Client: The target is an archaeal 2-amino-4-hydroxy-6-hydroxymethyldihydropteridine diphosphokinase.

Target sequence: MSVVYLGLGSNIGDKEGFITQALCLLSEKCEVKKQSHFYRTEPVGTLQQDWFLNCAIEAETSLDPKDLLTFIQSVERTLGRVKTEKNGPRIIDIDILLYGNEIVQTKNLIIPHPLLQDRLFVLQPMMDLNPALIHPVLKKSIQVLYKKVPKDKKVLLYK

Starting minibinder: MSFEEALRRENAKILRKFWRKAKRRERREVKGMSPEERSREYQEMLREFWAELRRERRRLRRRLQ

This is the structural model for those sequences.
Amino acid sequence: MSVVYLGLGSNIGDKEGFITQALCLLSEKCEVKKQSHFYRTEPVGTLQQDWFLNCAIEAETSLDPKDLLTFIQSVERTLGRVKTEKNGPRIIDIDILLYGNEIVQTKNLIIPHPLLQDRLFVLQPMMDLNPALIHPVLKKSIQVLYKKVPKDKKVLLYK
Amino acid sequence: MSFEEALRRENAKILRKFWRKAKRRERREVKGMSPEERSREYQEMLREFWAELRRERRRLRRRLQ
Repeated sequence: MSVVYLGLGSNIGDKEGFITQALCLLSEKCEVKKQSHFYRTEPVGTLQQDWFLNCAIEAETSLDPKDLLTFIQSVERTLGRVKTEKNGPRIIDIDILLYGNEIVQTKNLIIPHPLLQDRLFVLQPMMDLNPALIHPVLKKSIQVLYKKVPKDKKVLLYK
Repeated sequence: MSFEEALRRENAKILRKFWRKAKRRERREVKGMSPEERSREYQEMLREFWAELRRERRRLRRRLQ
């Protein structure tokens, strides 16, 4: 069993419902140990995007990193196909943030997530889960990373 | 029925129960409660929800394996 950290987000429709459904599906192969608060988060980048709802979880799994990615992708596909027609937008994003202390760099998978330290909407939920957790590449705690991340985009407690 | 099919079915029932409780809780919330107070109560409900999912998983594993 390995300890993993996953980030979840949705910006379309019943965002809380979609995230909670994703968490239930994830729980089939991951034992959820802690769930962060939900946050409403201002979209980064350009253009016409609605605000996100984001959270993160700490879980345990026997899946290795490659199989975990495959499983996550199946959960995303299930929710996207069930909630939208053929050409509908994706309604759920699930990211592997950390997998124990492992460092993975393949074509299809990078762990720790390469933008973890740059995203307040990731670091705020991670503060709920384990502020003392040490990033295996940067050798800094989540709390240290959280203090350094730009705060110009809003991340507001939702539940 | 496979373990995974049974688990998915039972998890769906537990999730519907949780959503009904959450909906009733929102209707009872007192105006003026801080976001932190609302969140604390919701997080307690979530911990109970996760505990129930874990308990059901163990029950099904014993029954089907």

Consultant: All the structures and binding outcomes we discuss are computed predictions, not measurements.

Client: The first step is p.Leu53Phe, in the binder's second helix. The starting design has no reliable placement on the target, so Leu53 has no known partners. Pick the right word for the variant's binding: stronger or weaker?

Consultant: Weaker, by prediction, so the starting design remains the current lead. Phenylalanine is still hydrophobic but is larger and more rigid. The variant cannot be placed reliably either, so no contact explains the loss.

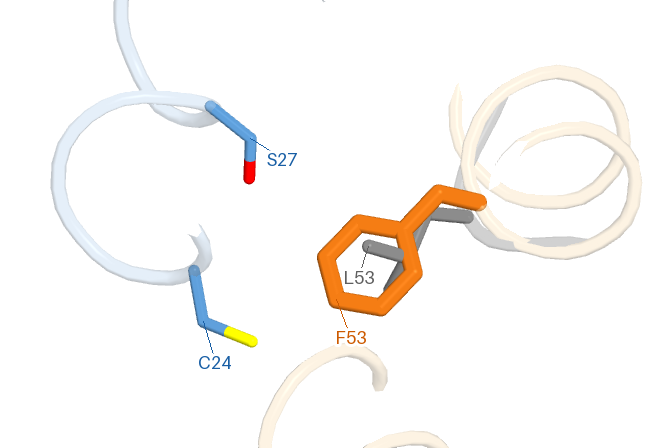
The p.Leu53Phe change, with the old side chain gray, the new one orange, and target residues Cys24 and Ser27 blue. The close-ups each come from a single predicted structure, whose polar contacts are dashed; the discussion ignores those that don't recur across predictions.

Client: Binder Ser39, also in helix 2, has no defined contacts either. Would you expect p.Ser39Met to loosen the hold on the target?

Consultant: Yes, the modelled hold loosens, and the docking stays uncertain. A small hydroxyl gives way to a long nonpolar chain, so either size or lost hydrogen bonding could matter.

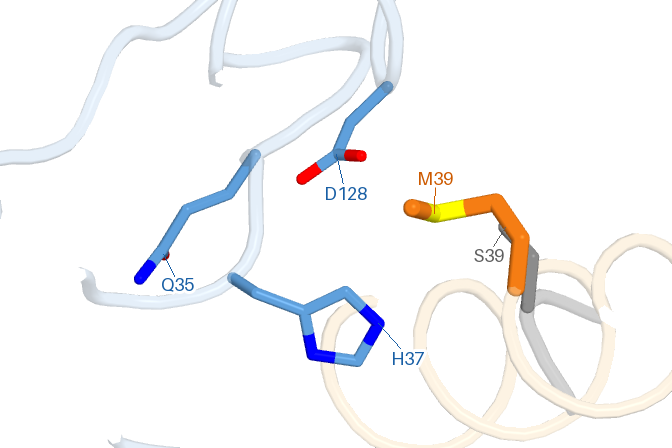
The p.Ser39Met change with target Gln35, His37 and Asp128, the old binder laid onto the new pose.

Client: Next is p.Arg57Lys, late in helix 2, where the arginine's partners are unresolved. Which better describes the variant: a stronger binder than the current lead, or a weaker one?

Consultant: Neither; it is predicted to bind equivalently, and the change is not kept. Lys57 does make a hydrogen bond to the backbone of target Ser27. Both side chains are long, positive hydrogen-bond donors, which may make them interchangeable here.

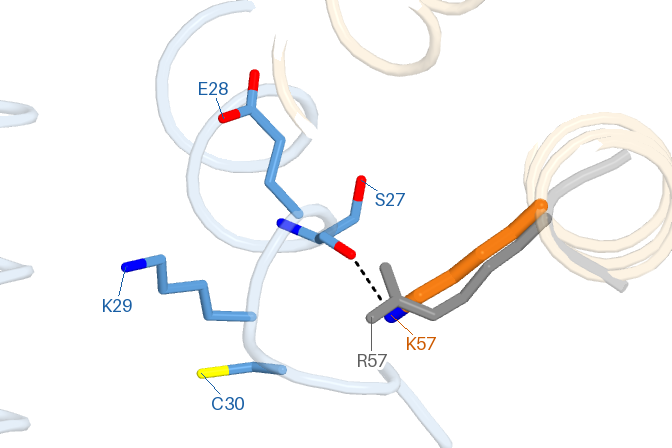
The p.Arg57Lys change with target Ser27, Glu28, Lys29 and Cys30.

Client: Binder Leu46 sits midway along helix 2, with no established contacts. Is binding diminished in the p.Leu46Phe variant?

Consultant: Yes, predicted binding is diminished. An aromatic ring may fit less well than the branched leucine, but without a trustworthy pose that is a guess.

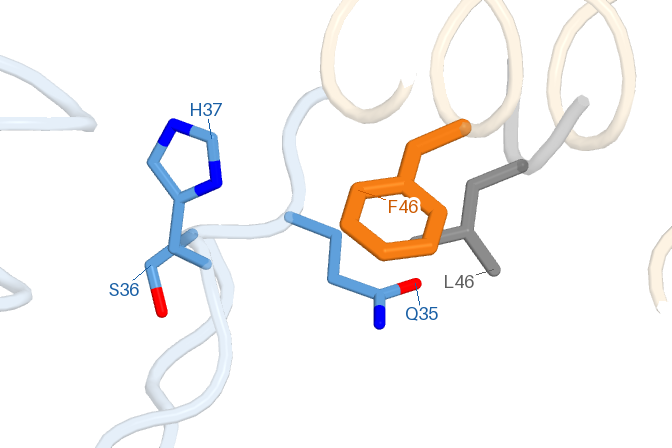
The p.Leu46Phe change with target Gln35, Ser36 and His37.

Client: Suppose p.Gln43Ile goes into helix 2, where we cannot say what the glutamine touches. What happens to binding?

Consultant: Computed binding decreases, and no clear interface emerges. Isoleucine lacks the amide that lets glutamine donate and accept hydrogen bonds, which might be the cost.

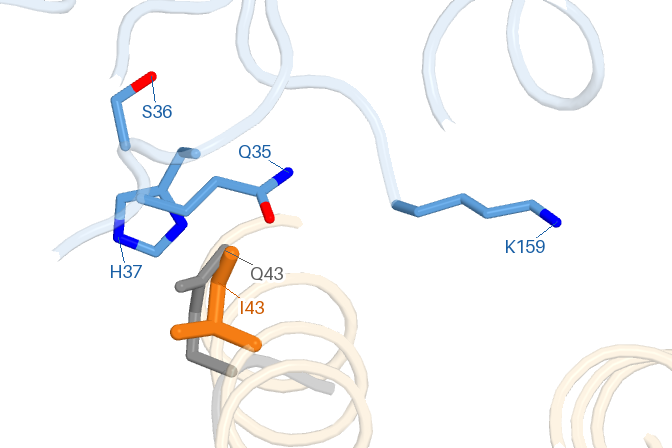
The p.Gln43Ile change with target Gln35, Ser36, His37 and Lys159.

Client: Binder Glu26, in helix 1, has no assigned partner. I'm worried p.Glu26Ile might wreck binding. Should I be?

Consultant: Binding is predicted to worsen, yes. The change removes a negative charge and adds a beta-branched residue, generally less suited to a helix. The placement is too doubtful to show whether either matters.

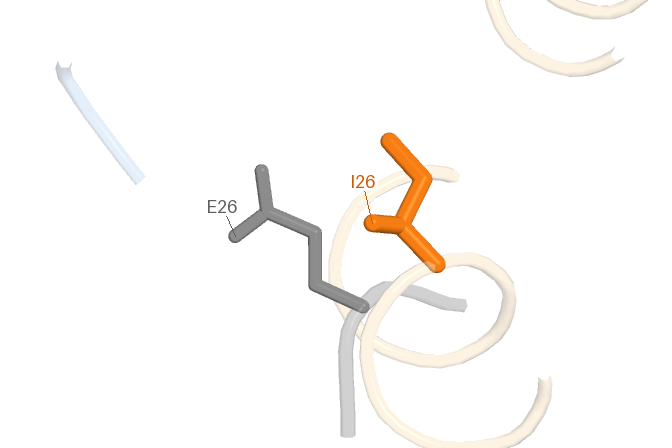
The p.Glu26Ile change, the old binder laid onto the new pose, with no target residue close enough to draw.

Client: Early in helix 1, binder Arg8 also has undetermined contacts. Is stronger or weaker the word for p.Arg8Tyr?

Consultant: Weaker, in the model. A flexible, positive side chain becomes a bulky neutral ring, and the binder still finds no definite position, leaving the cause open.

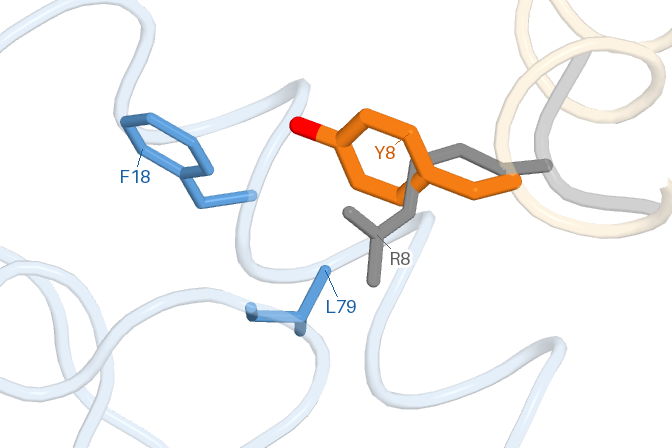
The p.Arg8Tyr change with target Phe18 and Leu79, the old binder laid onto the new pose.

Client: Back to Arg57 in helix 2, still without defined partners in the current lead. Would you expect p.Arg57Leu to loosen the hold?

Consultant: Yes, it is expected to loosen, with no dependable contacts to inspect. Since lysine is tolerated and leucine is not, charge or a long reach to a hydrogen-bond acceptor may count here.

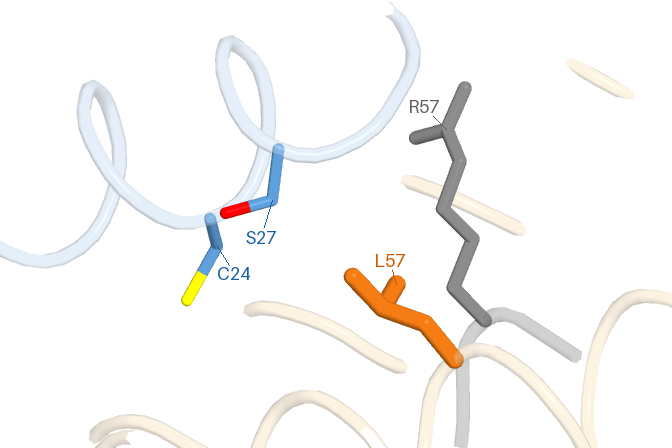
The p.Arg57Leu change with target Cys24 and Ser27, the old binder laid onto the new pose.

Client: What binder Tyr42 touches from helix 2 is unknown. Is the p.Tyr42Arg variant a stronger binder than the current lead, or a weaker one?

Consultant: A weaker one, according to the prediction. Its orientation is unsettled, so I cannot separate the loss of the aromatic surface from the arrival of a positive charge.

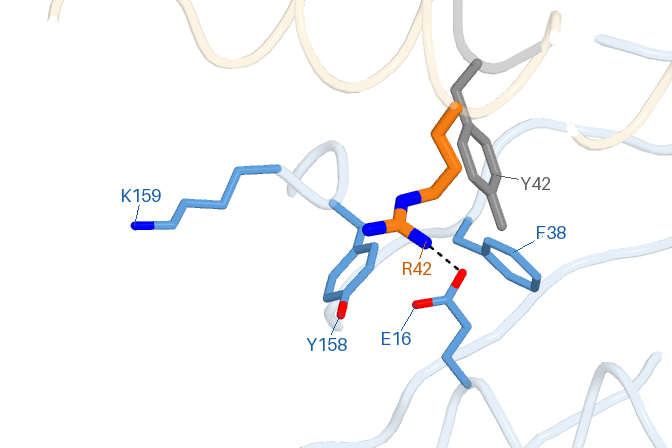
The p.Tyr42Arg change with target Glu16, Phe38, Tyr158 and Lys159.

Client: Binder Glu36 lies near the start of helix 2, its contacts also unresolved. Is binding diminished with p.Glu36Gln?

Consultant: No, modelled binding is undiminished, though no better, so the starting design stays the current lead. Gln36 rests against target Leu157. The similar shape without the charge does about as well, suggesting that this charge matters little.

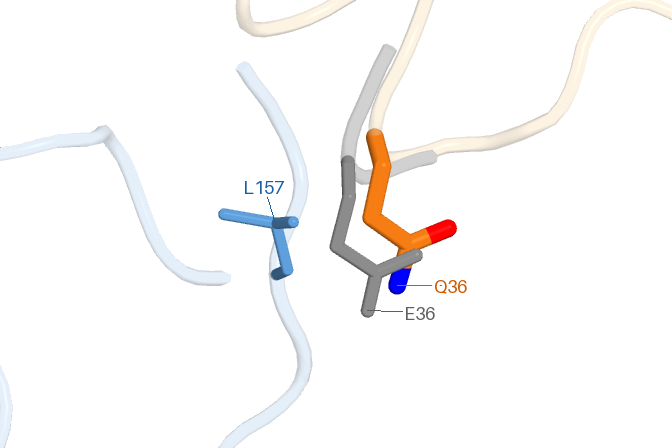
The p.Glu36Gln change with target Leu157.

Client: Say we introduce p.Arg57Tyr, replacing that same helix 2 arginine with its unknown partners. What happens to binding?

Consultant: Predicted binding decreases, and the pose is uncertain. Tyrosine can donate a hydrogen bond, so that ability alone seems insufficient. Together with the lysine and leucine results, this points to a flexible, positive side chain.

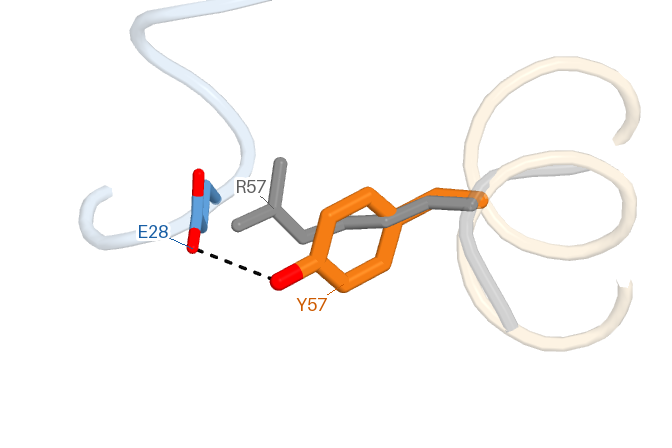
The p.Arg57Tyr change with target Glu28, the old binder laid onto the new pose.

Client: Binder Asn11, in helix 1, has no contacts we can trust. Should I worry that p.Asn11Tyr might wreck binding?

Consultant: You can expect it to worsen binding. A small amide becomes a large ring, but there is no credible docking to explain the result.

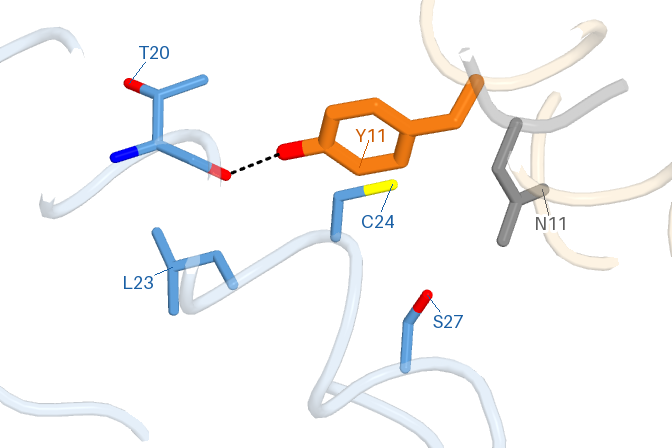
The p.Asn11Tyr change with target Thr20, Leu23, Cys24 and Ser27.

Client: Now p.Gln43Asn, in helix 2, with the glutamine's partners still undefined. Which word fits its binding: stronger or weaker?

Consultant: Weaker, as computed, again without a firm pose. Asparagine keeps the amide but is one carbon shorter. Since isoleucine also loses, this position may need both polarity and reach.

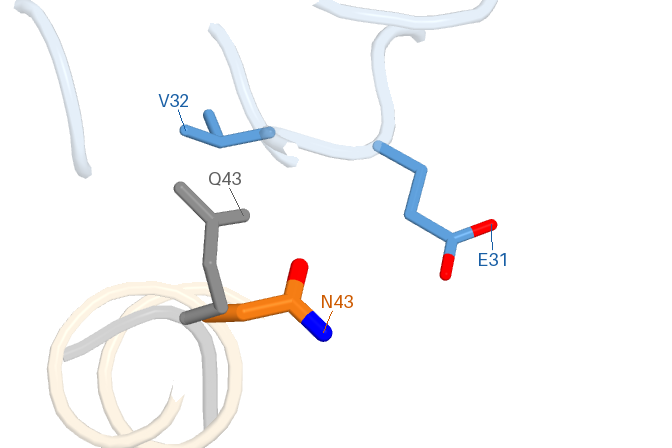
The p.Gln43Asn change with target Glu31 and Val32, the old binder laid onto the new pose.

Client: Return to binder Arg8 in helix 1, which has no identifiable partner. Would you expect p.Arg8His to loosen the hold?

Consultant: No, it tightens the predicted hold, and this variant becomes the current lead. The binder now has a defined position, with His8 lying against target Glu28 and hydrogen bonding to it. The compact ring probably presents a donor at a distance that suits the carboxylate, where the longer arginine and tyrosine may not.

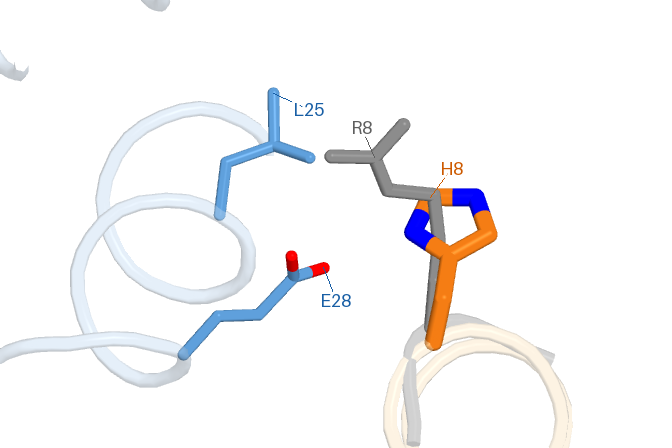
The p.Arg8His change with target Leu25 and Glu28.

Client: With His8 carried forward, take p.Glu29Ile. Binder Glu29 is in the loop between the helices and makes no consistent contact with the target. Is this a stronger binder than the current lead, or a weaker one?

Consultant: A much weaker one in the prediction, and the defined pose is lost. Direct contacts do not explain that. Perhaps a hydrophobic, branched residue disturbs the loop that positions the two helices.

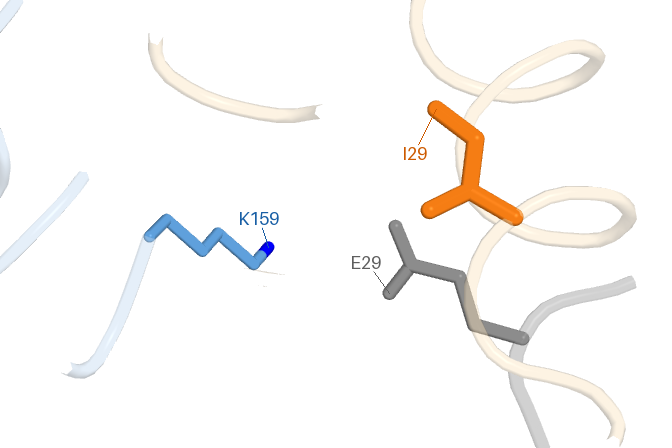
The p.Glu29Ile change with target Lys159, the variant laid onto the earlier design's pose.

Client: In helix 1, binder His8 touches and hydrogen bonds to target Glu28. Is binding diminished in the p.His8Lys variant?

Consultant: Yes, computed binding is greatly diminished, and the binder no longer docks convincingly. Lysine looks like a natural partner for glutamate, yet both it and arginine trail histidine. As tyrosine also does poorly, I infer that histidine's particular size and geometry matter more than simply having a charge or a ring.

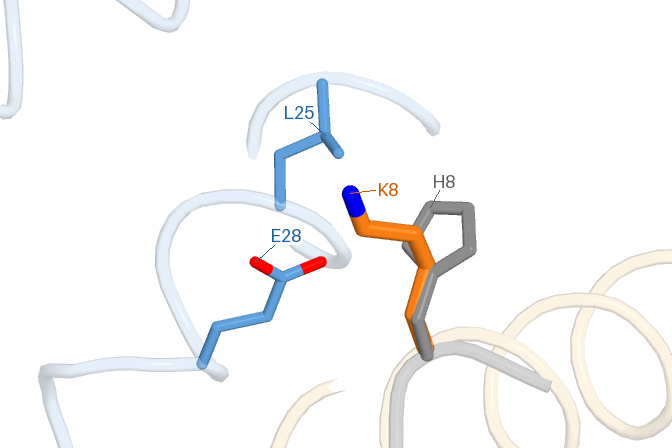
The p.His8Lys change with target Leu25 and Glu28.

Client: Binder Trp50, in helix 2, sits against target Leu23 and Val32 and hydrogen bonds to target Gln35. If we introduce p.Trp50Phe, what happens to binding?

Consultant: Predicted binding increases greatly, and the current lead now carries both His8 and Phe50. The phenylalanine keeps the contacts with target Leu23 and Val32 and leans on Gln35 without the hydrogen bond. Elsewhere, binder Trp19 gains a hydrogen bond to target Thr20, and binder Gln43 gains one to the backbone of target Ser36. Binder Glu26 loses a salt bridge with target Lys159.

The smaller ring probably covers the hydrophobic patch while letting both helices settle better, which could outweigh the lost polar contacts.

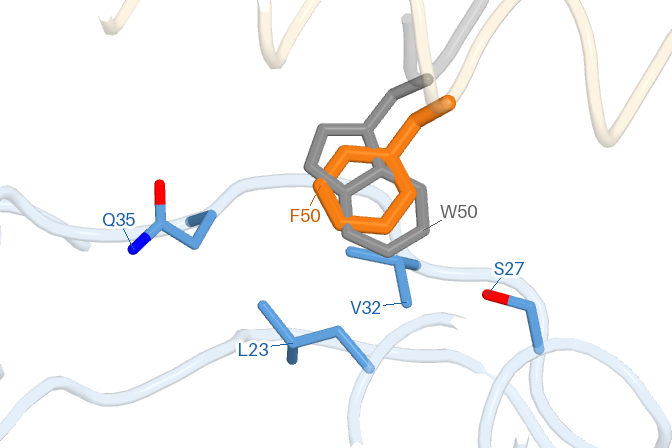
The p.Trp50Phe change with target Leu23, Ser27, Val32 and Gln35.

Client: Binder Ser39, in helix 2, now hydrogen bonds to target His37 and the backbone of Lys159, and nestles against target Leu157 and Lys159. I'm worried p.Ser39Tyr might wreck binding. Should I be?

Consultant: Yes, binding is predicted to worsen sharply, and the placement becomes unreliable. Tyrosine keeps a hydroxyl but holds it much farther out, on a ring that probably has no room here. The earlier loss with methionine also fits a need for something small.

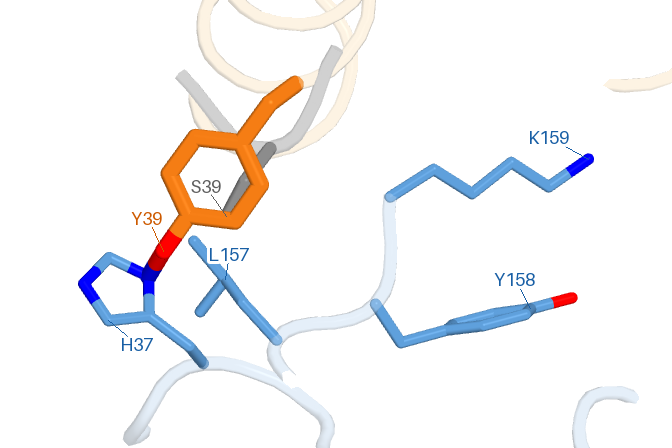
The p.Ser39Tyr change with target His37, Leu157, Tyr158 and Lys159.

Client: In the current lead, Gln43 of helix 2 hydrogen bonds to target Gln35 and the backbones of Ser36 and Lys159, and lies against target His37. Pick the word for p.Gln43Asn in this setting: stronger or weaker?

Consultant: Far weaker, by prediction, with no dependable pose, so Gln43 stays. Backbone partners have little freedom to move toward a shorter side chain, and asparagine likely cannot span the same network. That agrees with the losses for asparagine and isoleucine in the starting design.

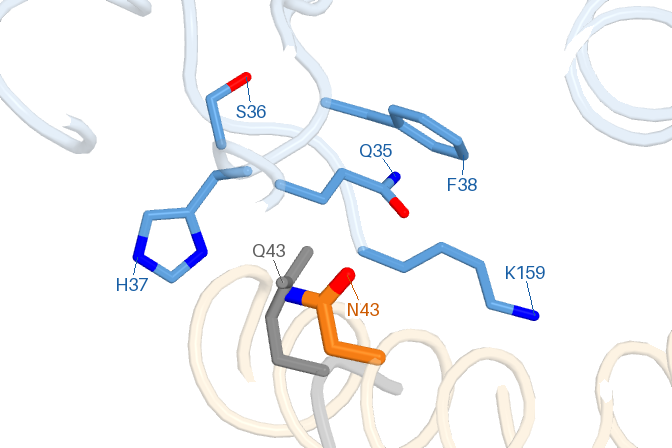
The p.Gln43Asn change with target Gln35, Ser36, His37, Phe38 and Lys159.

Client: Which design comes out best overall?

Consultant: The p.Arg8His + p.Trp50Phe design, which has a confidently modelled interface and is predicted to bind far better than the start.

Its sequence is: MSFEEALHRENAKILRKFWRKAKRRERREVKGMSPEERSREYQEMLREFFAELRRERRRLRRRLQ

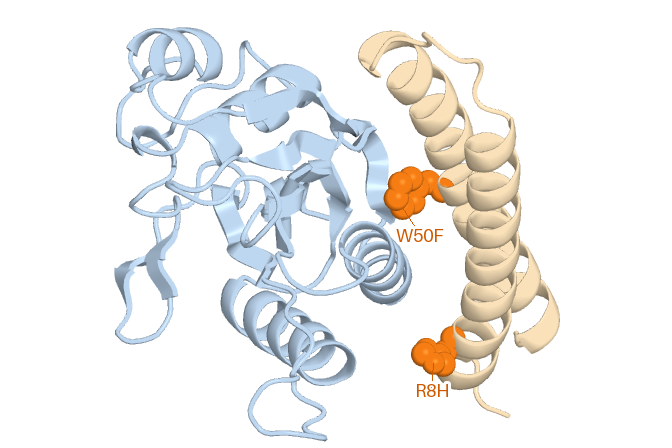
The whole final complex, with the target pale blue, the binder pale orange, and the side chains from p.Arg8His + p.Trp50Phe as orange spheres.

Client: So what does this target want from a binder?

Consultant: The predictions favor two helices that combine hydrophobic packing with well-placed hydrogen bonds. On binder helix 1, they favor histidine at position 8 against target Glu28, which binder Leu7 also touches. Binder Leu15, Phe18 and Trp19 together cover the target's helical stretch of Gly17, Thr20, Gln21 and Cys24.

On helix 2, they favor phenylalanine over tryptophan at position 50, against target Leu23, Val32 and Gln35. Position 39 suits a small polar serine beside target His37 and Lys159, and position 43 a full-length glutamine that reaches target Gln35 and the nearby backbone. Binder Tyr42 hydrogen bonds to target Glu16 and lies against Phe38 and Lys159. Position 57 suits arginine or lysine, donating to the target backbone around Ser27.

Binder Glu36 meets target Leu157, binder Phe49 meets target Cys24, and binder Arg54 touches target Glu31 and bonds to the backbone of Val32. No step varies binder positions 7, 15, 18, 19, 49 or 54, so their roles rest on the modelled structure alone.

The predictions argue against bulk at 39, a shorter or nonpolar residue at 43, arginine at 42, leucine or tyrosine at 57, and arginine, lysine or tyrosine at 8. They also disfavor isoleucine at loop position 29, which suggests that a residue can matter without steadily touching the target.